Nanobody variants against an aromatic site on a BamD-like domain

A tyrosine projecting from a helix is the landmark of this site, which also offers other aromatic rings, a patch of leucine and valine, several lysines and a histidine in a loop. The target is an outer membrane lipoprotein BamD-like domain-containing protein from Planctomycetota, possibly just one domain of it, and the binder is a nanobody.

Target sequence: MVLEKHDYKTSSTKLKSVVDKYPKSGIAPEAQYWLGVSEYKATHNVDALLNAWRKIMNDYPNSIWADKVSFAF

Starting nanobody: QVQLVESGGGLVQVGGSLRLSCVVSGSDFSLYFVGWYRQAPGKRREMVADIISSDRIEYAGSVKGRFTISRDNAKKTSYLQMNNVKPEDTGVYYCRLIRRGDYWGQGTQVTVSS

Structure prediction before any mutation:
């Protein structure tokens, strides 16, 4: 799945579906990252962002996406 | 101890420009998640501009094309350049940092007058 700037505006539902259905896929960490961004843009609630990104740290600790969000933790 | 200090607020005429600065102290780290928020009288605090990660910048629709957020990691400073200001830009402007915590500055008043 190609995640472009416009795709995260599409729906957090689509991004959540990717993570739920394909949690071991190579794209799952990236999908979880953009899910966090999408939830933040919808609510401007930093807890929504951090909750989504903490799942990256927990479920995909060796991914480059974990490195990208580690500053928050 | 992380502290955020805003400066650059004040009185500005409609159509004018103003540059806000937010200096972060008490940390050696780069600024990854920095933002500017504002609160007008009688309204909720709203996002104006964010740098969400090393490479993503977002703007509120009402300021897009007029305001620019930037940062200087060496100086630990975030900037909000406000151009073509309008009366609705009046309010208290707060900088925000996410860095192992959620930190806010004290706010700086911006007043747009005709």

Residues are numbered sequentially along each chain, with no antibody scheme applied. Every structure here is predicted, and each verdict on binding comes from scoring those models, not from measurement. The starting nanobody is the current lead at the outset and has no reliable pose on the target.

The first variant carries I98S in the binder's CDR3, where the isoleucine has no contacts that can be trusted. It is inferior by the score and is dropped. The serine version also lacks a dependable pose, so the structures offer no explanation.

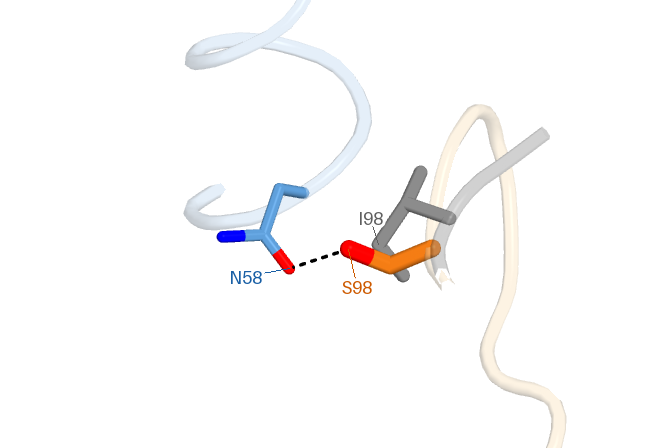
I98S is shown with target N58, with the old side chain in gray, the new one in orange and target residues in blue. Each close-up shows one of several predicted models, with close polar atoms joined by dashes; some don't hold up in repeat predictions, and the text doesn't count them.

D50I replaces an aspartate in CDR2, again with no established contacts, by a branched hydrocarbon. The result is a poorer predicted binder. Its placement stays uncertain, and the starting design remains the current lead.

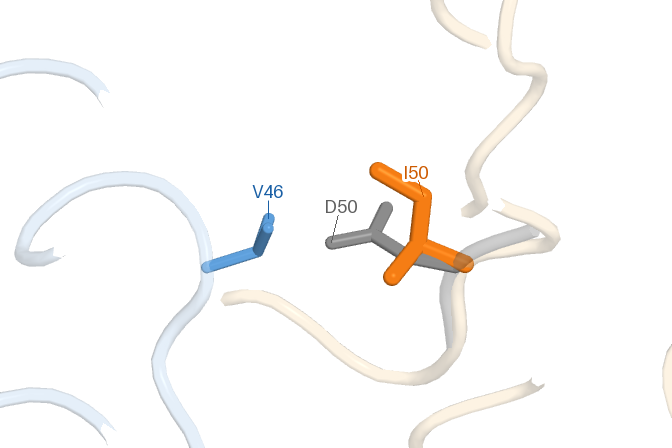
D50I is shown with target V46.

R56S shortens a CDR2 arginine whose partners are likewise unknown. This variant is far superior by the score and becomes the current lead. A credible pose now appears, with binder S56 hydrogen bonding to target K41. A long, positive arginine probably sits badly beside that lysine, whereas a small neutral side chain can accept a hydrogen bond from it and let the loop approach.

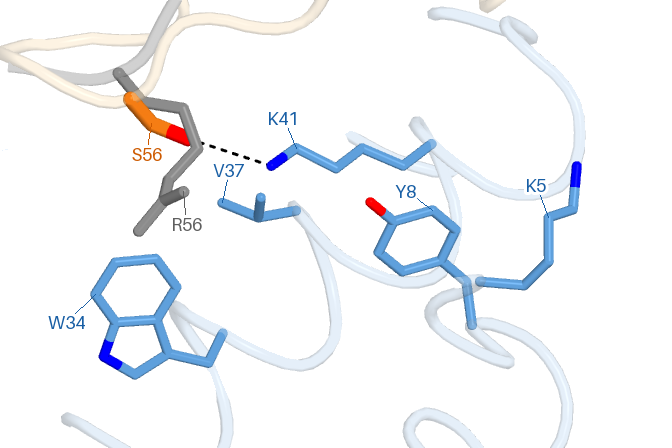
R56S is shown with target K5, Y8, W34, V37 and K41.

I52T alters a CDR2 isoleucine that rests against target V37, Y40, K41 and W53. Predicted binding is much poorer, and the model no longer settles on a pose. Threonine keeps the branched shape but is smaller and carries a hydroxyl, so it likely covers this largely nonpolar surface less well. The isoleucine stays.

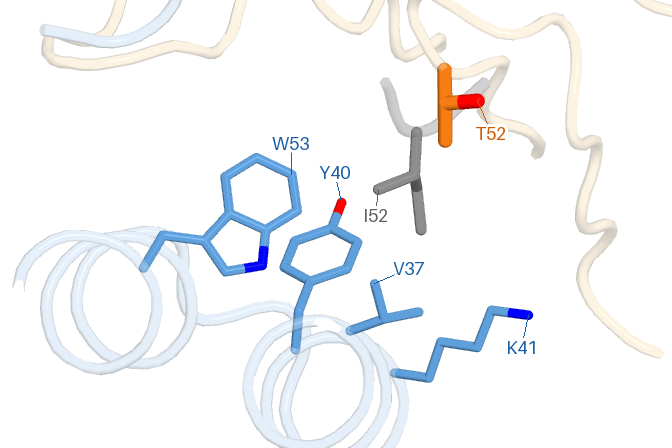
I52T is shown with target V37, Y40, K41 and W53.

D50T returns to the binder aspartate, which in the current lead lies against target Y40 and hydrogen bonds to it. By the score, the swap is far inferior. No trustworthy pose survives. A carboxylate is a good acceptor for a tyrosine hydroxyl, and threonine, although polar, may have neither the reach nor the charge to substitute.

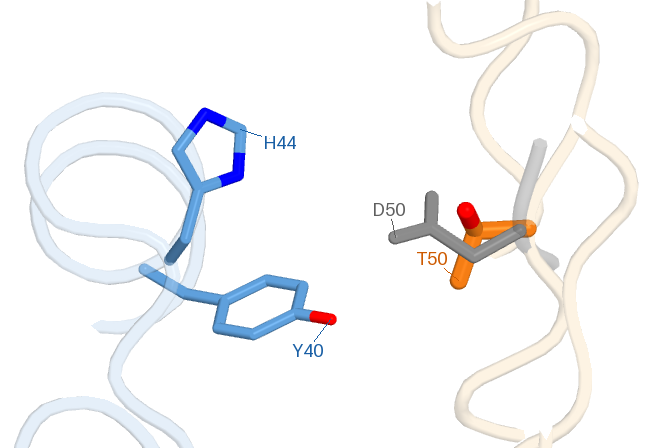
D50T is shown with target Y40 and H44.

In CDR1, Y32N exchanges a tyrosine that leans on target F71 for a small amide. The variant is a better predicted binder and takes over as the current lead, now R56S+Y32N. Binder N32 still meets F71, and binder R100 in CDR3 gains a backbone-to-backbone hydrogen bond with target A72. Removing the bulky ring may let CDR3 settle closer to the end of the target chain.

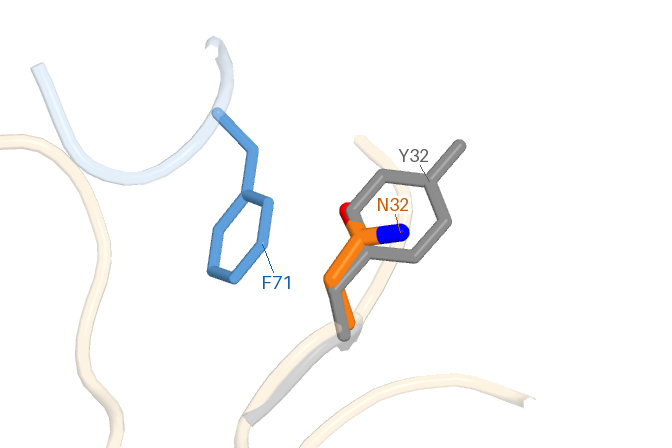
Y32N is shown with target F71.

S53G removes the side chain of a CDR2 serine that only grazes target Y33 and K68. The score is essentially unchanged, and the swap is not kept. Glycine makes similarly faint contact, with target Y33 and W53, which suggests that the serine hydroxyl contributes little.

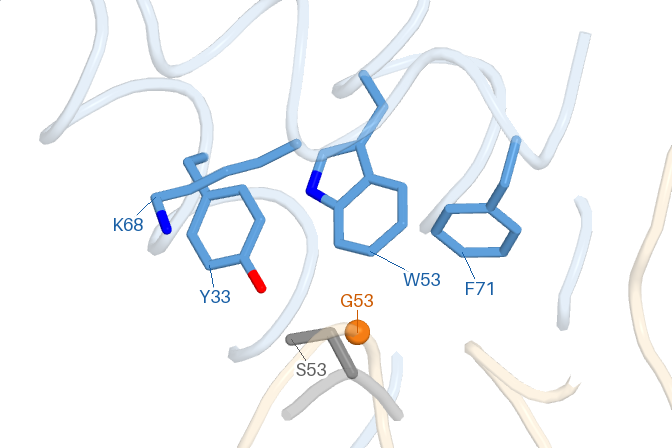
S53G is shown with target Y33, W53, K68 and F71.

F33W enlarges a CDR1 phenylalanine nestled against target Y40, L49 and F71. This makes a poorer predicted binder, so the phenylalanine remains. The tryptophan keeps all of those partners and adds target V46 and L50, so the contacts alone do not explain the loss. The larger ring may fit awkwardly, and touching more of the target is evidently no guarantee of a better design.

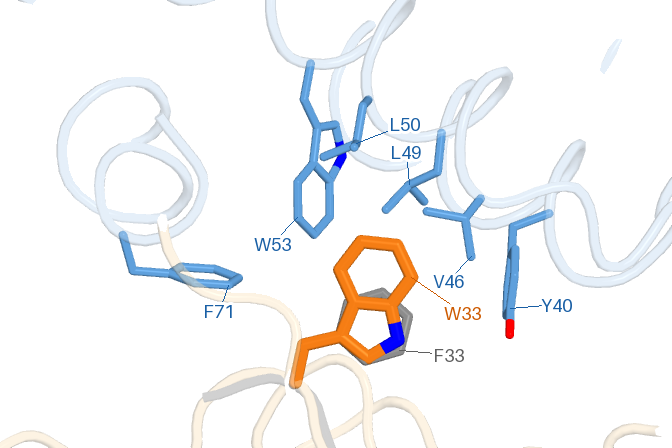
F33W is shown with target Y40, V46, L49, L50, W53 and F71.

D50V puts valine in place of the binder aspartate that packs and hydrogen bonds with target Y40. It proves far inferior by the score, and the pose becomes unreliable. Valine resembles threonine in shape and has no side-chain acceptor at all, so loss of the bond to Y40 is again a plausible cause.

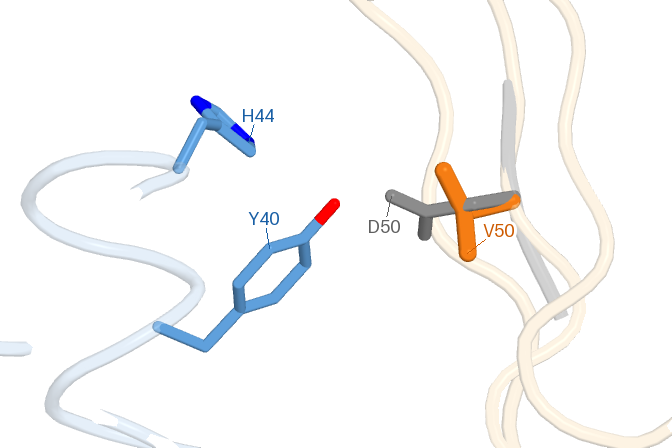
D50V is shown with target Y40 and H44.

E58Q converts a CDR2 glutamate to its amide. The glutamate runs along target K41 and H44 and hydrogen bonds to the histidine. The variant is a much poorer predicted binder, with no well-defined placement. Since the two side chains are almost the same size, the likely difference is the carboxylate, which accepts hydrogen bonds through both oxygens and brings negative charge close to a lysine.

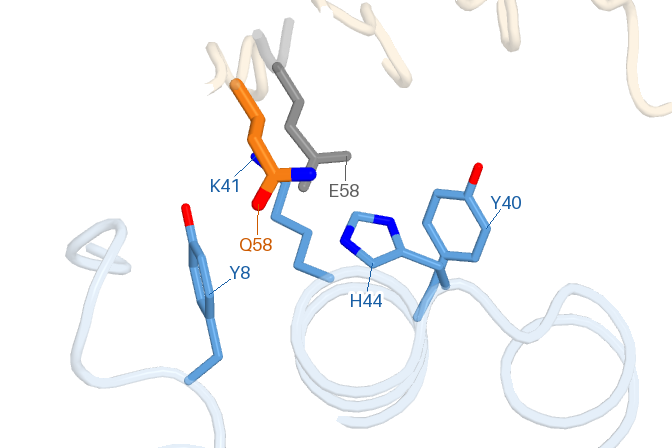
E58Q is shown with target Y8, Y40, K41 and H44.

I98T changes the CDR3 isoleucine, which in the current lead sits against target V46. The score rates it far inferior, and confidence in the pose is lost. A smaller, more polar side chain is probably a weak partner for valine. That reading also fits the earlier serine swap here, although that comparison had no pose to inspect.

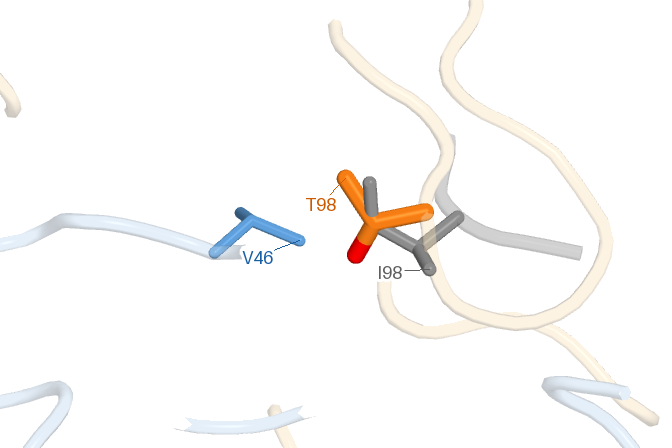
I98T is shown with target V46.

S56N lengthens the binder serine that hydrogen bonds to target K41. Predicted binding holds about level, and the serine is retained. Asparagine preserves the bond and adds packing against target W34, with no evident benefit. Both residues outdo the original arginine, consistent with a preference for a compact, uncharged, polar side chain beside the lysine.

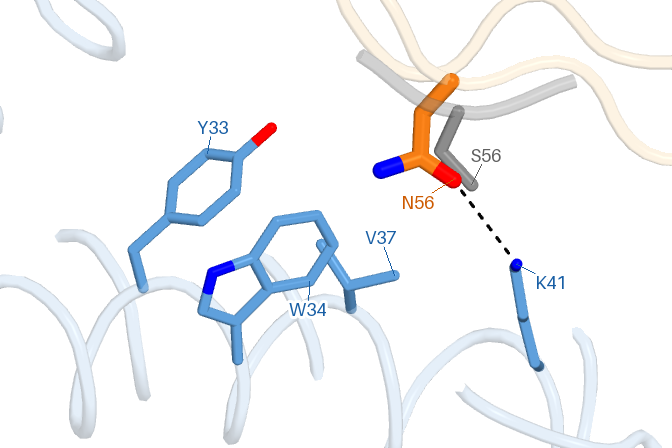
S56N is shown with target Y33, W34, V37 and K41.

D50F offers target Y40 an aromatic ring instead of the aspartate that touches it and accepts its hydrogen bond. A much poorer predicted binder results, without a convincing pose. Any ring stacking evidently fails to compensate. Isoleucine, threonine, valine and phenylalanine all fall short here despite their differing sizes, which points to the carboxylate itself as what matters.

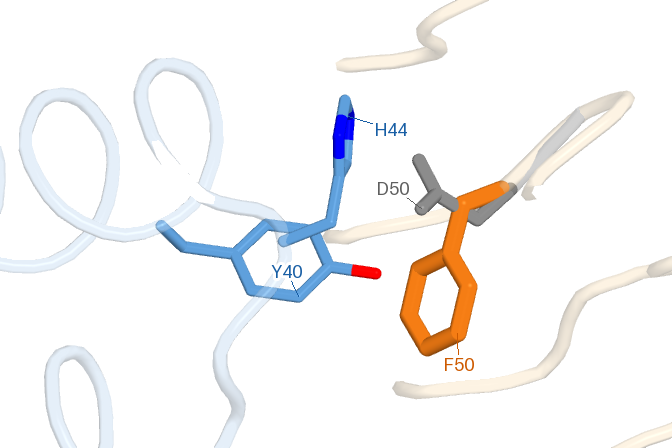
D50F is shown with target Y40 and H44.

D55T takes away a CDR2 aspartate that forms a salt bridge with target K68. The variant scores about the same as the current lead and is set aside. Threonine merely brushes target Y33 and W34, so the salt bridge seems dispensable, perhaps because exposure to water weakens it. The binder's acidic residues are thus not equally important.

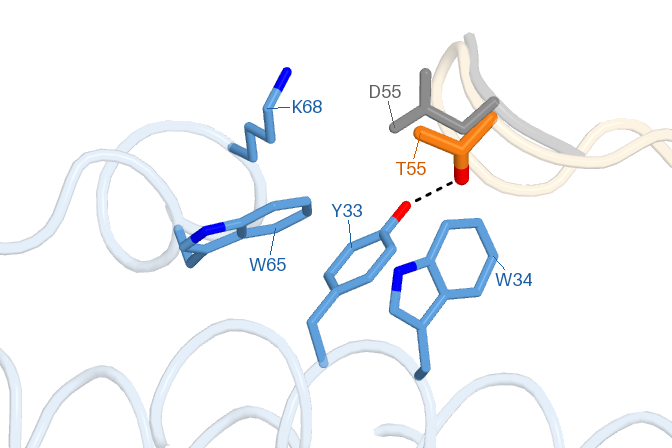
D55T is shown with target Y33, W34, W65 and K68.

S54D adds a negative charge at a CDR2 serine with no consistent target contact. By the score it is neither superior nor inferior, and the current lead stands. The aspartate comes only just within reach of target K68. As with the neighboring swap, acidic charge near this lysine appears to count for little.

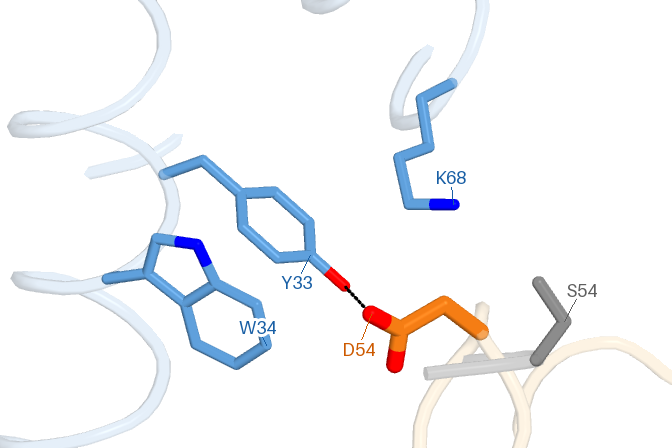
S54D is shown with target Y33, W34 and K68.

S53L places leucine at the binder serine that lightly touches target Y33 and K68. The variant is superior by the score and becomes the current lead. Binder L53 packs against target Y33, K68 and F71, and binder D55 gains packing on Y33, while binder I52 gives up its contacts with target V37 and K41. Leucine probably fills space between the aromatic rings and the lysine's hydrocarbon stem that both serine and glycine leave empty.

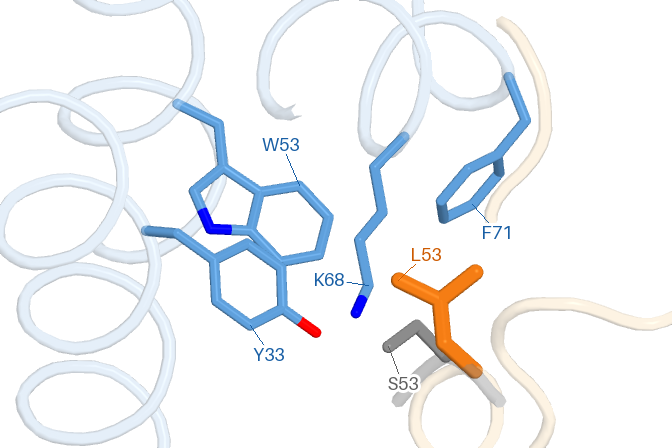
S53L is shown with target Y33, W53, K68 and F71.

The best design overall is Y32N+S53L+R56S. It has a confidently modelled interface and is a far better predicted binder than the starting nanobody.

Final nanobody: QVQLVESGGGLVQVGGSLRLSCVVSGSDFSLNFVGWYRQAPGKRREMVADIILSDSIEYAGSVKGRFTISRDNAKKTSYLQMNNVKPEDTGVYYCRLIRRGDYWGQGTQVTVSS

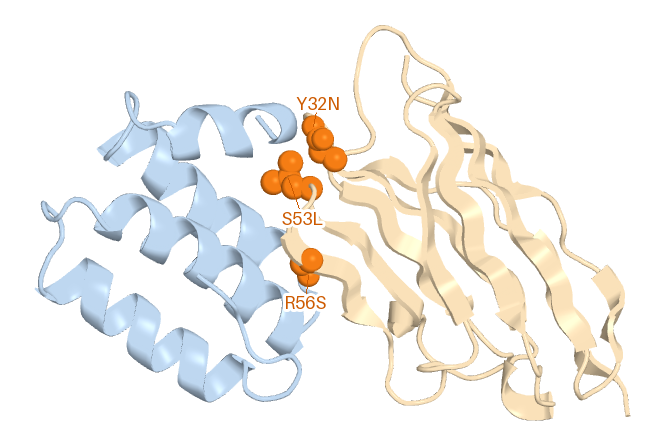
The whole final complex is shown with the target in pale blue, the binder in pale orange and the side chains that differ from the start as orange spheres.

The predictions favor a binder that gives target Y40 both a polar partner and nonpolar cover. Binder D50 supplies a hydrogen bond, as does the untested framework residue Y37, while F33 and I52 pack against the tyrosine and extend to target L49 and W53 respectively. Beside target K41 and H44, the models prefer glutamate at binder position 58 and a small neutral polar residue, serine or asparagine, at 56. Target V46 is best served by keeping isoleucine at binder position 98. Around target F71, leucine at 53 and asparagine at 32 are favored, with the backbone of binder R100 hydrogen bonding to target F71 and A72. Binder positions 54 and 55 tolerate the swaps tried, though both were tested before leucine arrived at 53.

On the binder, the predictions argue against arginine at 56, giving up the carboxylate at 50 or 58, smaller polar residues at 52 or 98, and tryptophan at 33.